# Mutations at the interface of a minibinder and a bacterial peptidase-domain protein

The target is a bacterial Peptidase S24/S26A/S26B/S26C domain-containing protein.

Target sequence: MEPEATGGRHADHPSVRRRVGLAVVRGDSMRPTLRPGDRLLVAYGARVRPGRVVVARFPDGTAVVKRAAEARGERWWLLGDNPEQGVDSRHRGAIAAEDVLGVAWARLWPRPRVL

Starting binder sequence: MTEKEREFRKNQKKLGEFLEKIEREQAKRAINPPEVSLYELTLAEIRKIMGYIKGMDESVYKYLSKKLKERLGNQ

Structure prediction before any mutation:
Amino acid sequence: MEPEATGGRHADHPSVRRRVGLAVVRGDSMRPTLRPGDRLLVAYGARVRPGRVVVARFPDGTAVVKRAAEARGERWWLLGDNPEQGVDSRHRGAIAAEDVLGVAWARLWPRPRVL
Amino acid sequence: MTEKEREFRKNQKKLGEFLEKIEREQAKRAINPPEVSLYELTLAEIRKIMGYIKGMDESVYKYLSKKLKERLGNQ
Repeated sequence: MEPEATGGRHADHPSVRRRVGLAVVRGDSMRPTLRPGDRLLVAYGARVRPGRVVVARFPDGTAVVKRAAEARGERWWLLGDNPEQGVDSRHRGAIAAEDVLGVAWARLWPRPRVL
Repeated sequence: MTEKEREFRKNQKKLGEFLEKIEREQAKRAINPPEVSLYELTLAEIRKIMGYIKGMDESVYKYLSKKLKERLGNQ
């Protein structure tokens, strides 16, 4: 008898909600790729691949947008594209995969662009 | 101004207004200002956004349509 707790097991996992969302960039750490005010379409829970722009939550609770540079086991090395400004994994270390919330597929506004 | 440029600006304005509406409806007060603000979208909102995107940049529209179909199924 396999599935008695099937709903409970996968429902209890802090898993992918196959939701799509909107991100509004507020900081400068992804310049020149992204600027404050840019609006992005985000796939929450999507599989992260190296090179993708992602949204994540740092340990201090701050929501951020960064580039997923490298997988390190169950964690990700996240870097800002801006060489001059921003806090990223160089300061915070690799971020747990469950704290990488989603993949930003594209900027929607002010001008659409695949990311 | 060409017809293509006129359509782009029309959709850009409408999309901007629609996104701001979504943001206001979901606004939350944050104690530590984030580097990015995150919101969720309903299927209806996604469809409307995609309508504006089609009028702004067809190549981005095609890319996103494929990604959305793969993730959410047919519209």

All structures and binding effects described here are computed rather than measured.

## 1. R71→H

Binder R71, in helix 3, rests against target R18, A43, A46 and W105 and hydrogen-bonds to the Y44 backbone. The R71→H variant is predicted to be about as able to bind, so the starting design remains the running best. Histidine keeps these contacts and adds a bond to the target's R19 backbone, without evident benefit.

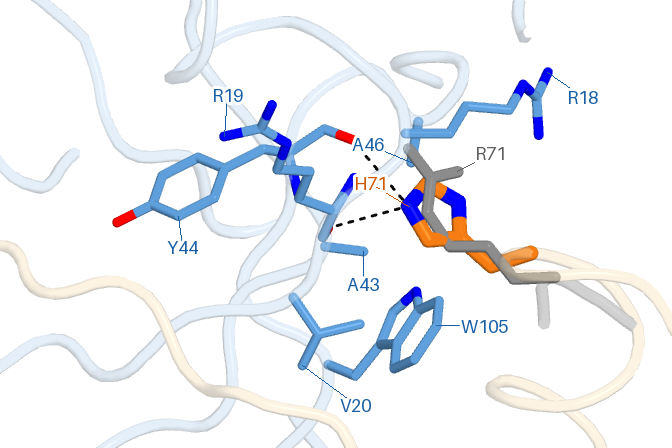
R71→H beside target R18, R19, Y44 and W105, with the old side chain gray, the new one orange and target residues blue. In every panel, a dashed line is a polar contact in that particular model; the description keeps to bonds found in a majority of the models.

## 2. Q12→D/M56→W/K67→V

Binder Q12 hydrogen-bonds to target W109 and P110, M56 touches target P112, and K67 lies against target W105 near R52. Should the binder carry these mutations, its affinity is expected to fall sharply, and they are discarded. D12 loses both hydrogen bonds, W56 still meets P112, and V67 shifts to target V20. The shorter aspartate may loosen helix 1, but its effect is not isolated.

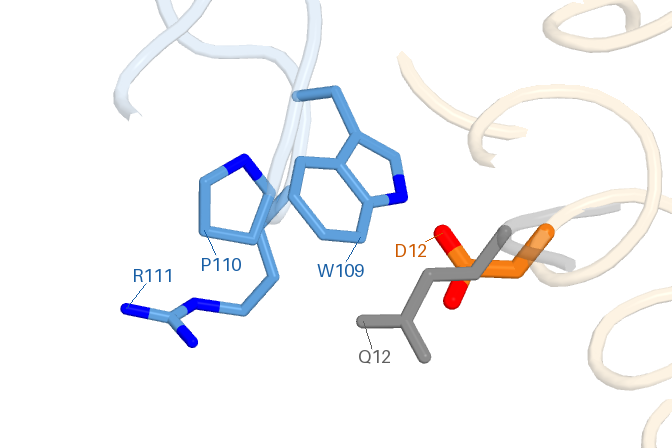
Q12→D beside target W109, P110 and R111.

## 3. E23→S

Binder E23, in helix 1, touches target L22 and V24 and forms a salt bridge with R39. Against the running best, E23→S is computed to bind better and is carried forward. Serine only grazes V24, but binder E20 takes over the salt bridge and binder I22 reaches target L22. The gain may come from this rearrangement, and so depend on the surrounding sequence.

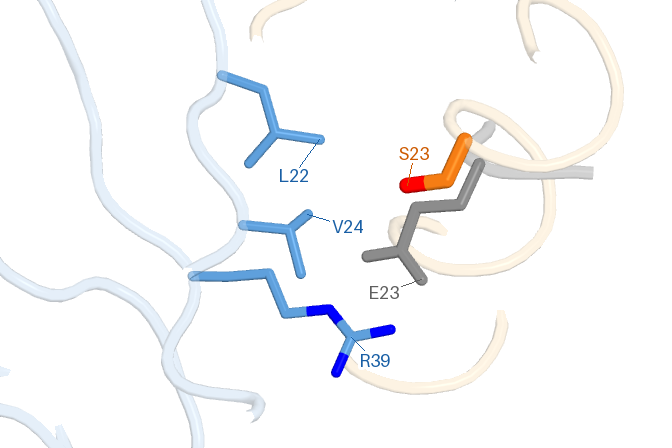
E23→S beside target L22, V24 and R39.

## 4. Q12→E/L19→F/P33→S

Binder Q12 bonds to target W109 and P110, L19 touches target L22, R39 and W109, and P33 has no stable contact. Together the mutations make a better predicted binder, which becomes the running best. E12 trades the P110 bond for packing against W109, F19 additionally reaches target L108, and S33 hydrogen-bonds to the target's A63 backbone. Binder E35 loses its links to target A63 and K66. Serine offers a donor that proline lacks, a plausible but unisolated contribution.

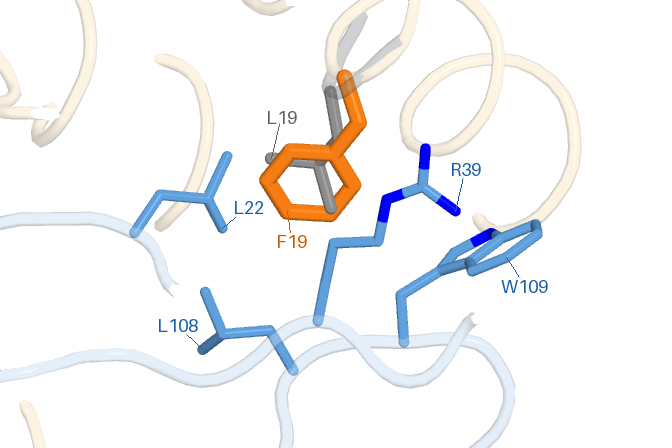
L19→F beside target L22, R39, L108 and W109.

## 5. F19→L

Binder F19 sits among target L22, R39, L108 and W109. The reversion is predicted to leave binding about as strong, and F19 stays. Leucine keeps all these partners but L108, suggesting that the smaller hydrophobic side chain suffices.

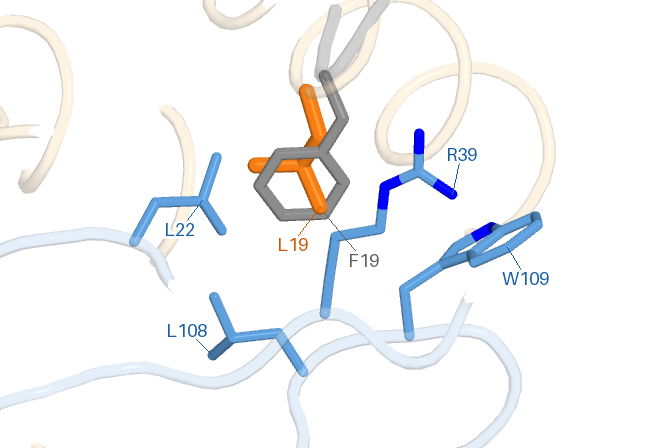
F19→L beside target L22, R39, L108 and W109.

## 6. Y63→W

Binder Y63, in helix 3, lies against target W105 and V114. With tryptophan there, affinity is expected to hold steady, so tyrosine is retained. The larger ring meets the same two residues and apparently finds nothing further to cover.

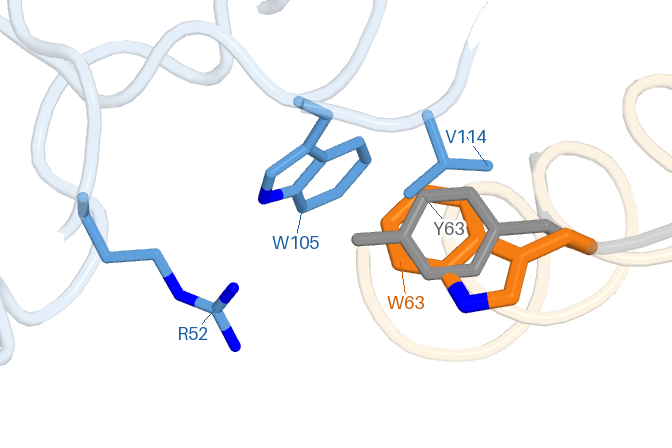
Y63→W beside target R52, W105 and V114.

## 7. S37→R/Y39→V/R71→F

In binder strand 2, S37 and Y39 pair with the backbone of target V24 and L22, while their side chains respectively bond to R26 and cover L22 and V24. Binder R71 bonds to target Y44. The computed comparison shows roughly equivalent binding, and the running best stands. Those side-chain contacts disappear, but the strand pairing survives and F71 adds target V20 and G45. Backbone pairing, which needs no particular side chain, may explain the tolerance.

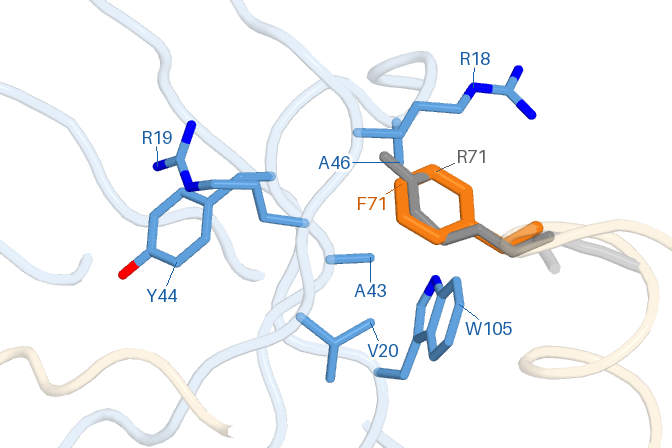
R71→F beside target R18, V20, Y44 and W105.

## 8. E12→Q/F19→L/R71→H

Binder E12 and F19 both touch target W109, while R71 lies against target R18 and W105. Relative to the running best, these mutations make an equivalent predicted binder and are not kept. Q12 regains target P110, L19 loses target L108 and W109, and H71 adds a bond to the target's R19 backbone. With positions 12 and 19 both reverted, this points indirectly to S33 as the useful change in variant 4.

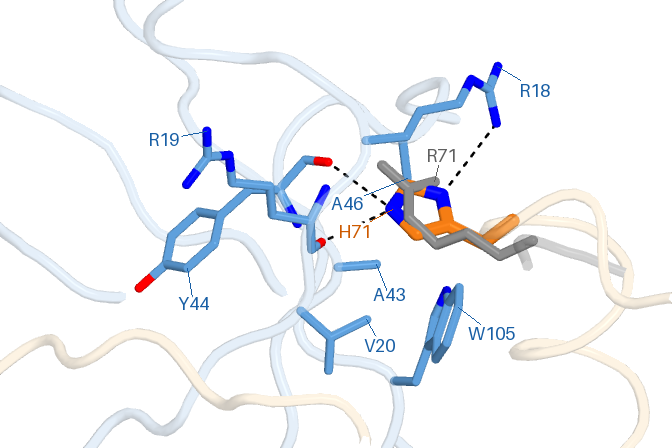
R71→H beside target R18, R19, Y44 and W105.

## 9. E35→K/S37→N/I46→L

Binder E35 pairs with the backbone of target R26 and G27, S37 bonds to target V24 and R26, and I46 touches target V20. This variant is predicted to bind about as well and is set aside. N37 loses the R26 bond, and L46 moves to target L41. The backbone bonds persist, which probably explains why even a charge reversal is tolerated.

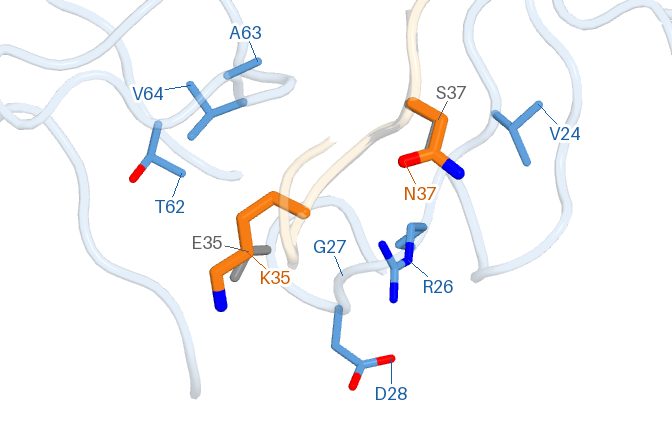
E35→K/S37→N beside target V24, R26, G27 and V64.

## 10. F8→Y/S23→E/R71→F

Binder F8 touches target R111 and P112, S23 grazes target R39, and R71 bonds to target Y44. Should the binder carry all three mutations, its modelled affinity holds steady, leaving the running best unchanged. Y8 exchanges R111 for a bond to the target's P110 backbone, E23 reclaims R39 from binder E20, and F71 packs more broadly. These additions may offset the undoing of variant 3, though the contacts do not settle it.

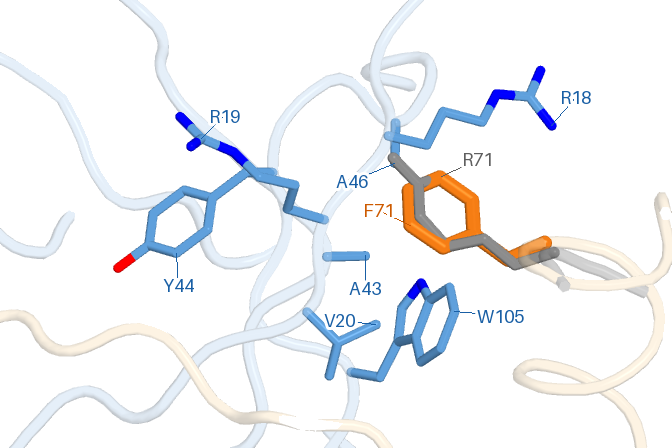
R71→F beside target R18, R19, V20 and W105.

## 11. R71→L

Binder R71 contacts target R18, A43, Y44, A46 and W105. Set against the running best, R71→L is computed to be equivalent and is not adopted. Leucine retains only W105, implying that arginine's many contacts add little net benefit.

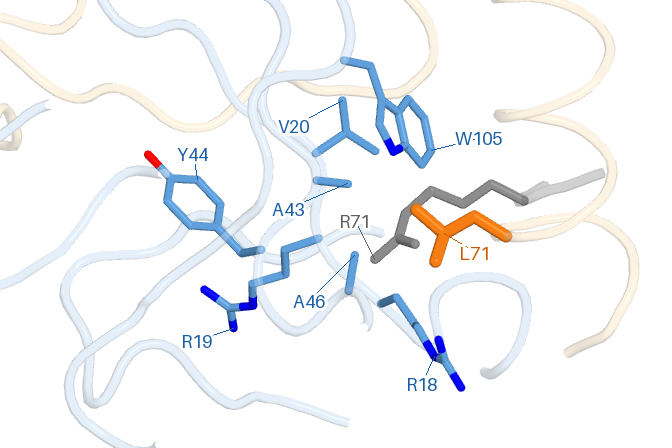
R71→L beside target R18, A43, A46 and W105.

## 12. L72→F

Binder L72, late in helix 3, only brushes target R18. L72→F makes a comparable predicted binder, so leucine stays. The ring settles against target R18 and V20 while binder L68 loses V20, so one contact may simply replace another.

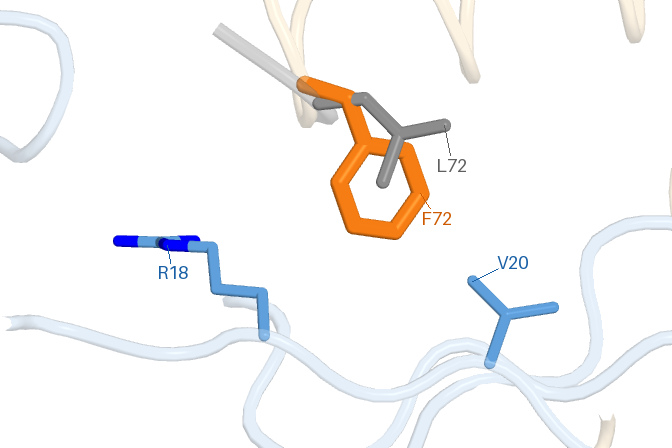
L72→F beside target R18 and V20.

## 13. L15→A

Binder L15, in helix 1, leans on target W109. The L15→A variant is predicted to be about as able to bind and is not retained. Alanine scarcely reaches W109, and binder I53 loses target P112. Binder E12 and F19 may cover the tryptophan well enough without the leucine.

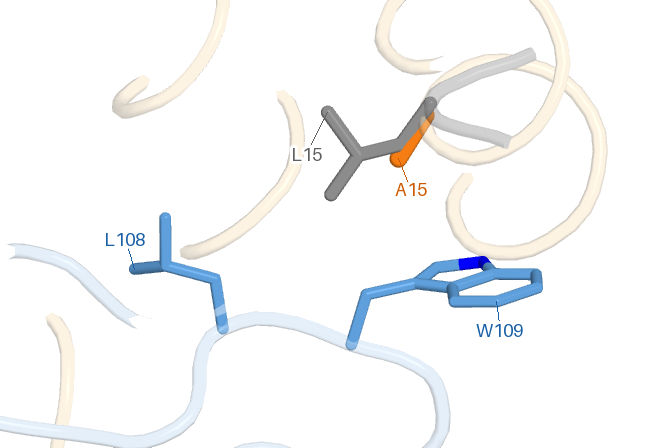
L15→A beside target L108 and W109.

## 14. R71→H

In the running best, binder R71 bonds to target R18 and Y44. With histidine in its place, affinity is expected to hold steady, and arginine stays. As in variant 1, the extra bond to the target's R19 backbone seems to add little.

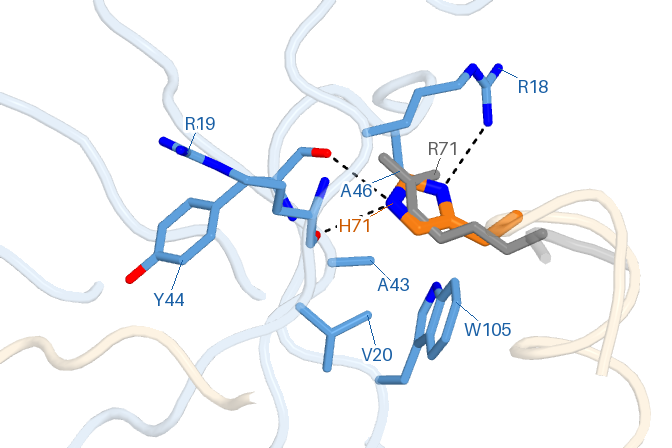
R71→H beside target R18, R19 and Y44.

## 15. L64→I

Binder L64, in helix 3, nestles against target L41, W105 and A106. The prediction puts L64→I level with the running best, which stands. Isoleucine loses W105 but keeps the other two, apparently enough for this nonpolar patch.

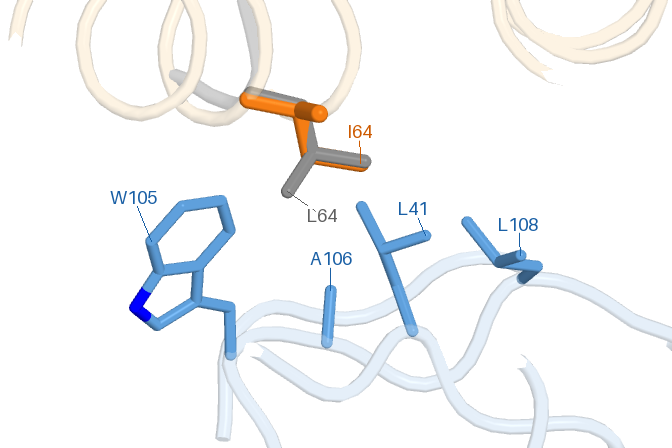
L64→I beside target L41, W105 and A106.

## 16. L15→K/E35→D/E40→K

Binder L15 touches target W109, E35 pairs with target R26 and G27, and E40 forms a salt bridge with target R19. Relative to the running best, these mutations make a far poorer predicted binder and are discarded. D35 gains links to target S29, V65 and K66, but K40 loses the salt bridge. K15 still meets W109, yet binder E12 loses its bond there and F8 leaves target R111 and P112. New positive charges facing an arginine-rich surface are a likely cause, although no mutation is isolated.

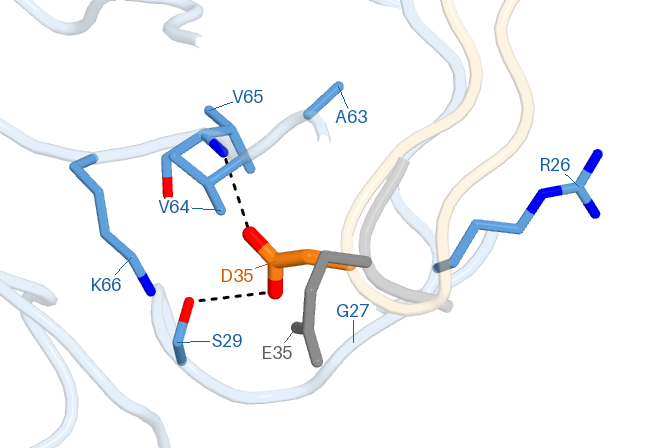
E35→D beside target R26, S29, V65 and K66.

## The final design and what the target favors

The overall best is variant 4, which carries Q12→E/L19→F/E23→S/P33→S and is predicted to bind far better than the starting design.

Final binder sequence: MTEKEREFRKNEKKLGEFFEKISREQAKRAINSPEVSLYELTLAEIRKIMGYIKGMDESVYKYLSKKLKERLGNQ

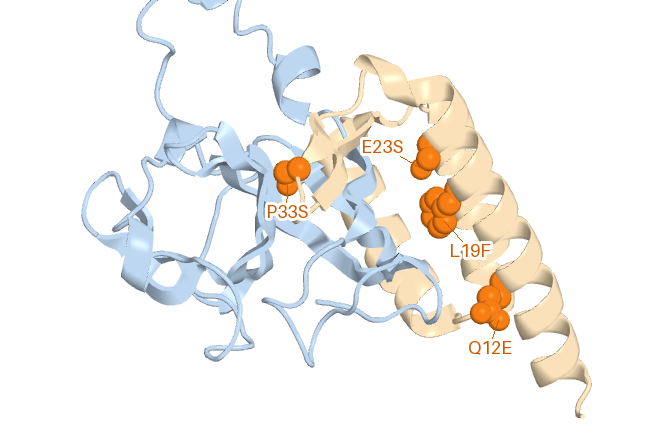
The final complex, with the target pale blue, the binder pale orange and side chains that differ from the start as orange spheres.

The predictions favor a binder whose positions 35, 37, 39 and 41 pair backbone to backbone with the target between V20 and G27. Side chains at the first three can vary while that pairing survives. Serine at binder position 33, bonding to target A63, appears useful on indirect evidence. Serine at 23, with binder E20 engaging target R39, is the only individually demonstrated predicted gain, and its advantage may depend on context.

Around the strand, the favored models use hydrophobic side chains: binder F8 on target P112, leucine or phenylalanine at 19 over target L22, an aromatic ring at 63 against target W105, and leucine or isoleucine at 64 against target L41. Binder positions 71 and 72 are permissive, and extra contacts there bring no predicted benefit.

The predictions also favor glutamate or glutamine at binder position 12, beside target W109, and an acid at 40 facing target R19. The combinations to avoid are Q12→D/M56→W/K67→V and L15→K/E35→D/E40→K, both of which strip modelled contacts between helix 1 and the target's W109–P112 segment.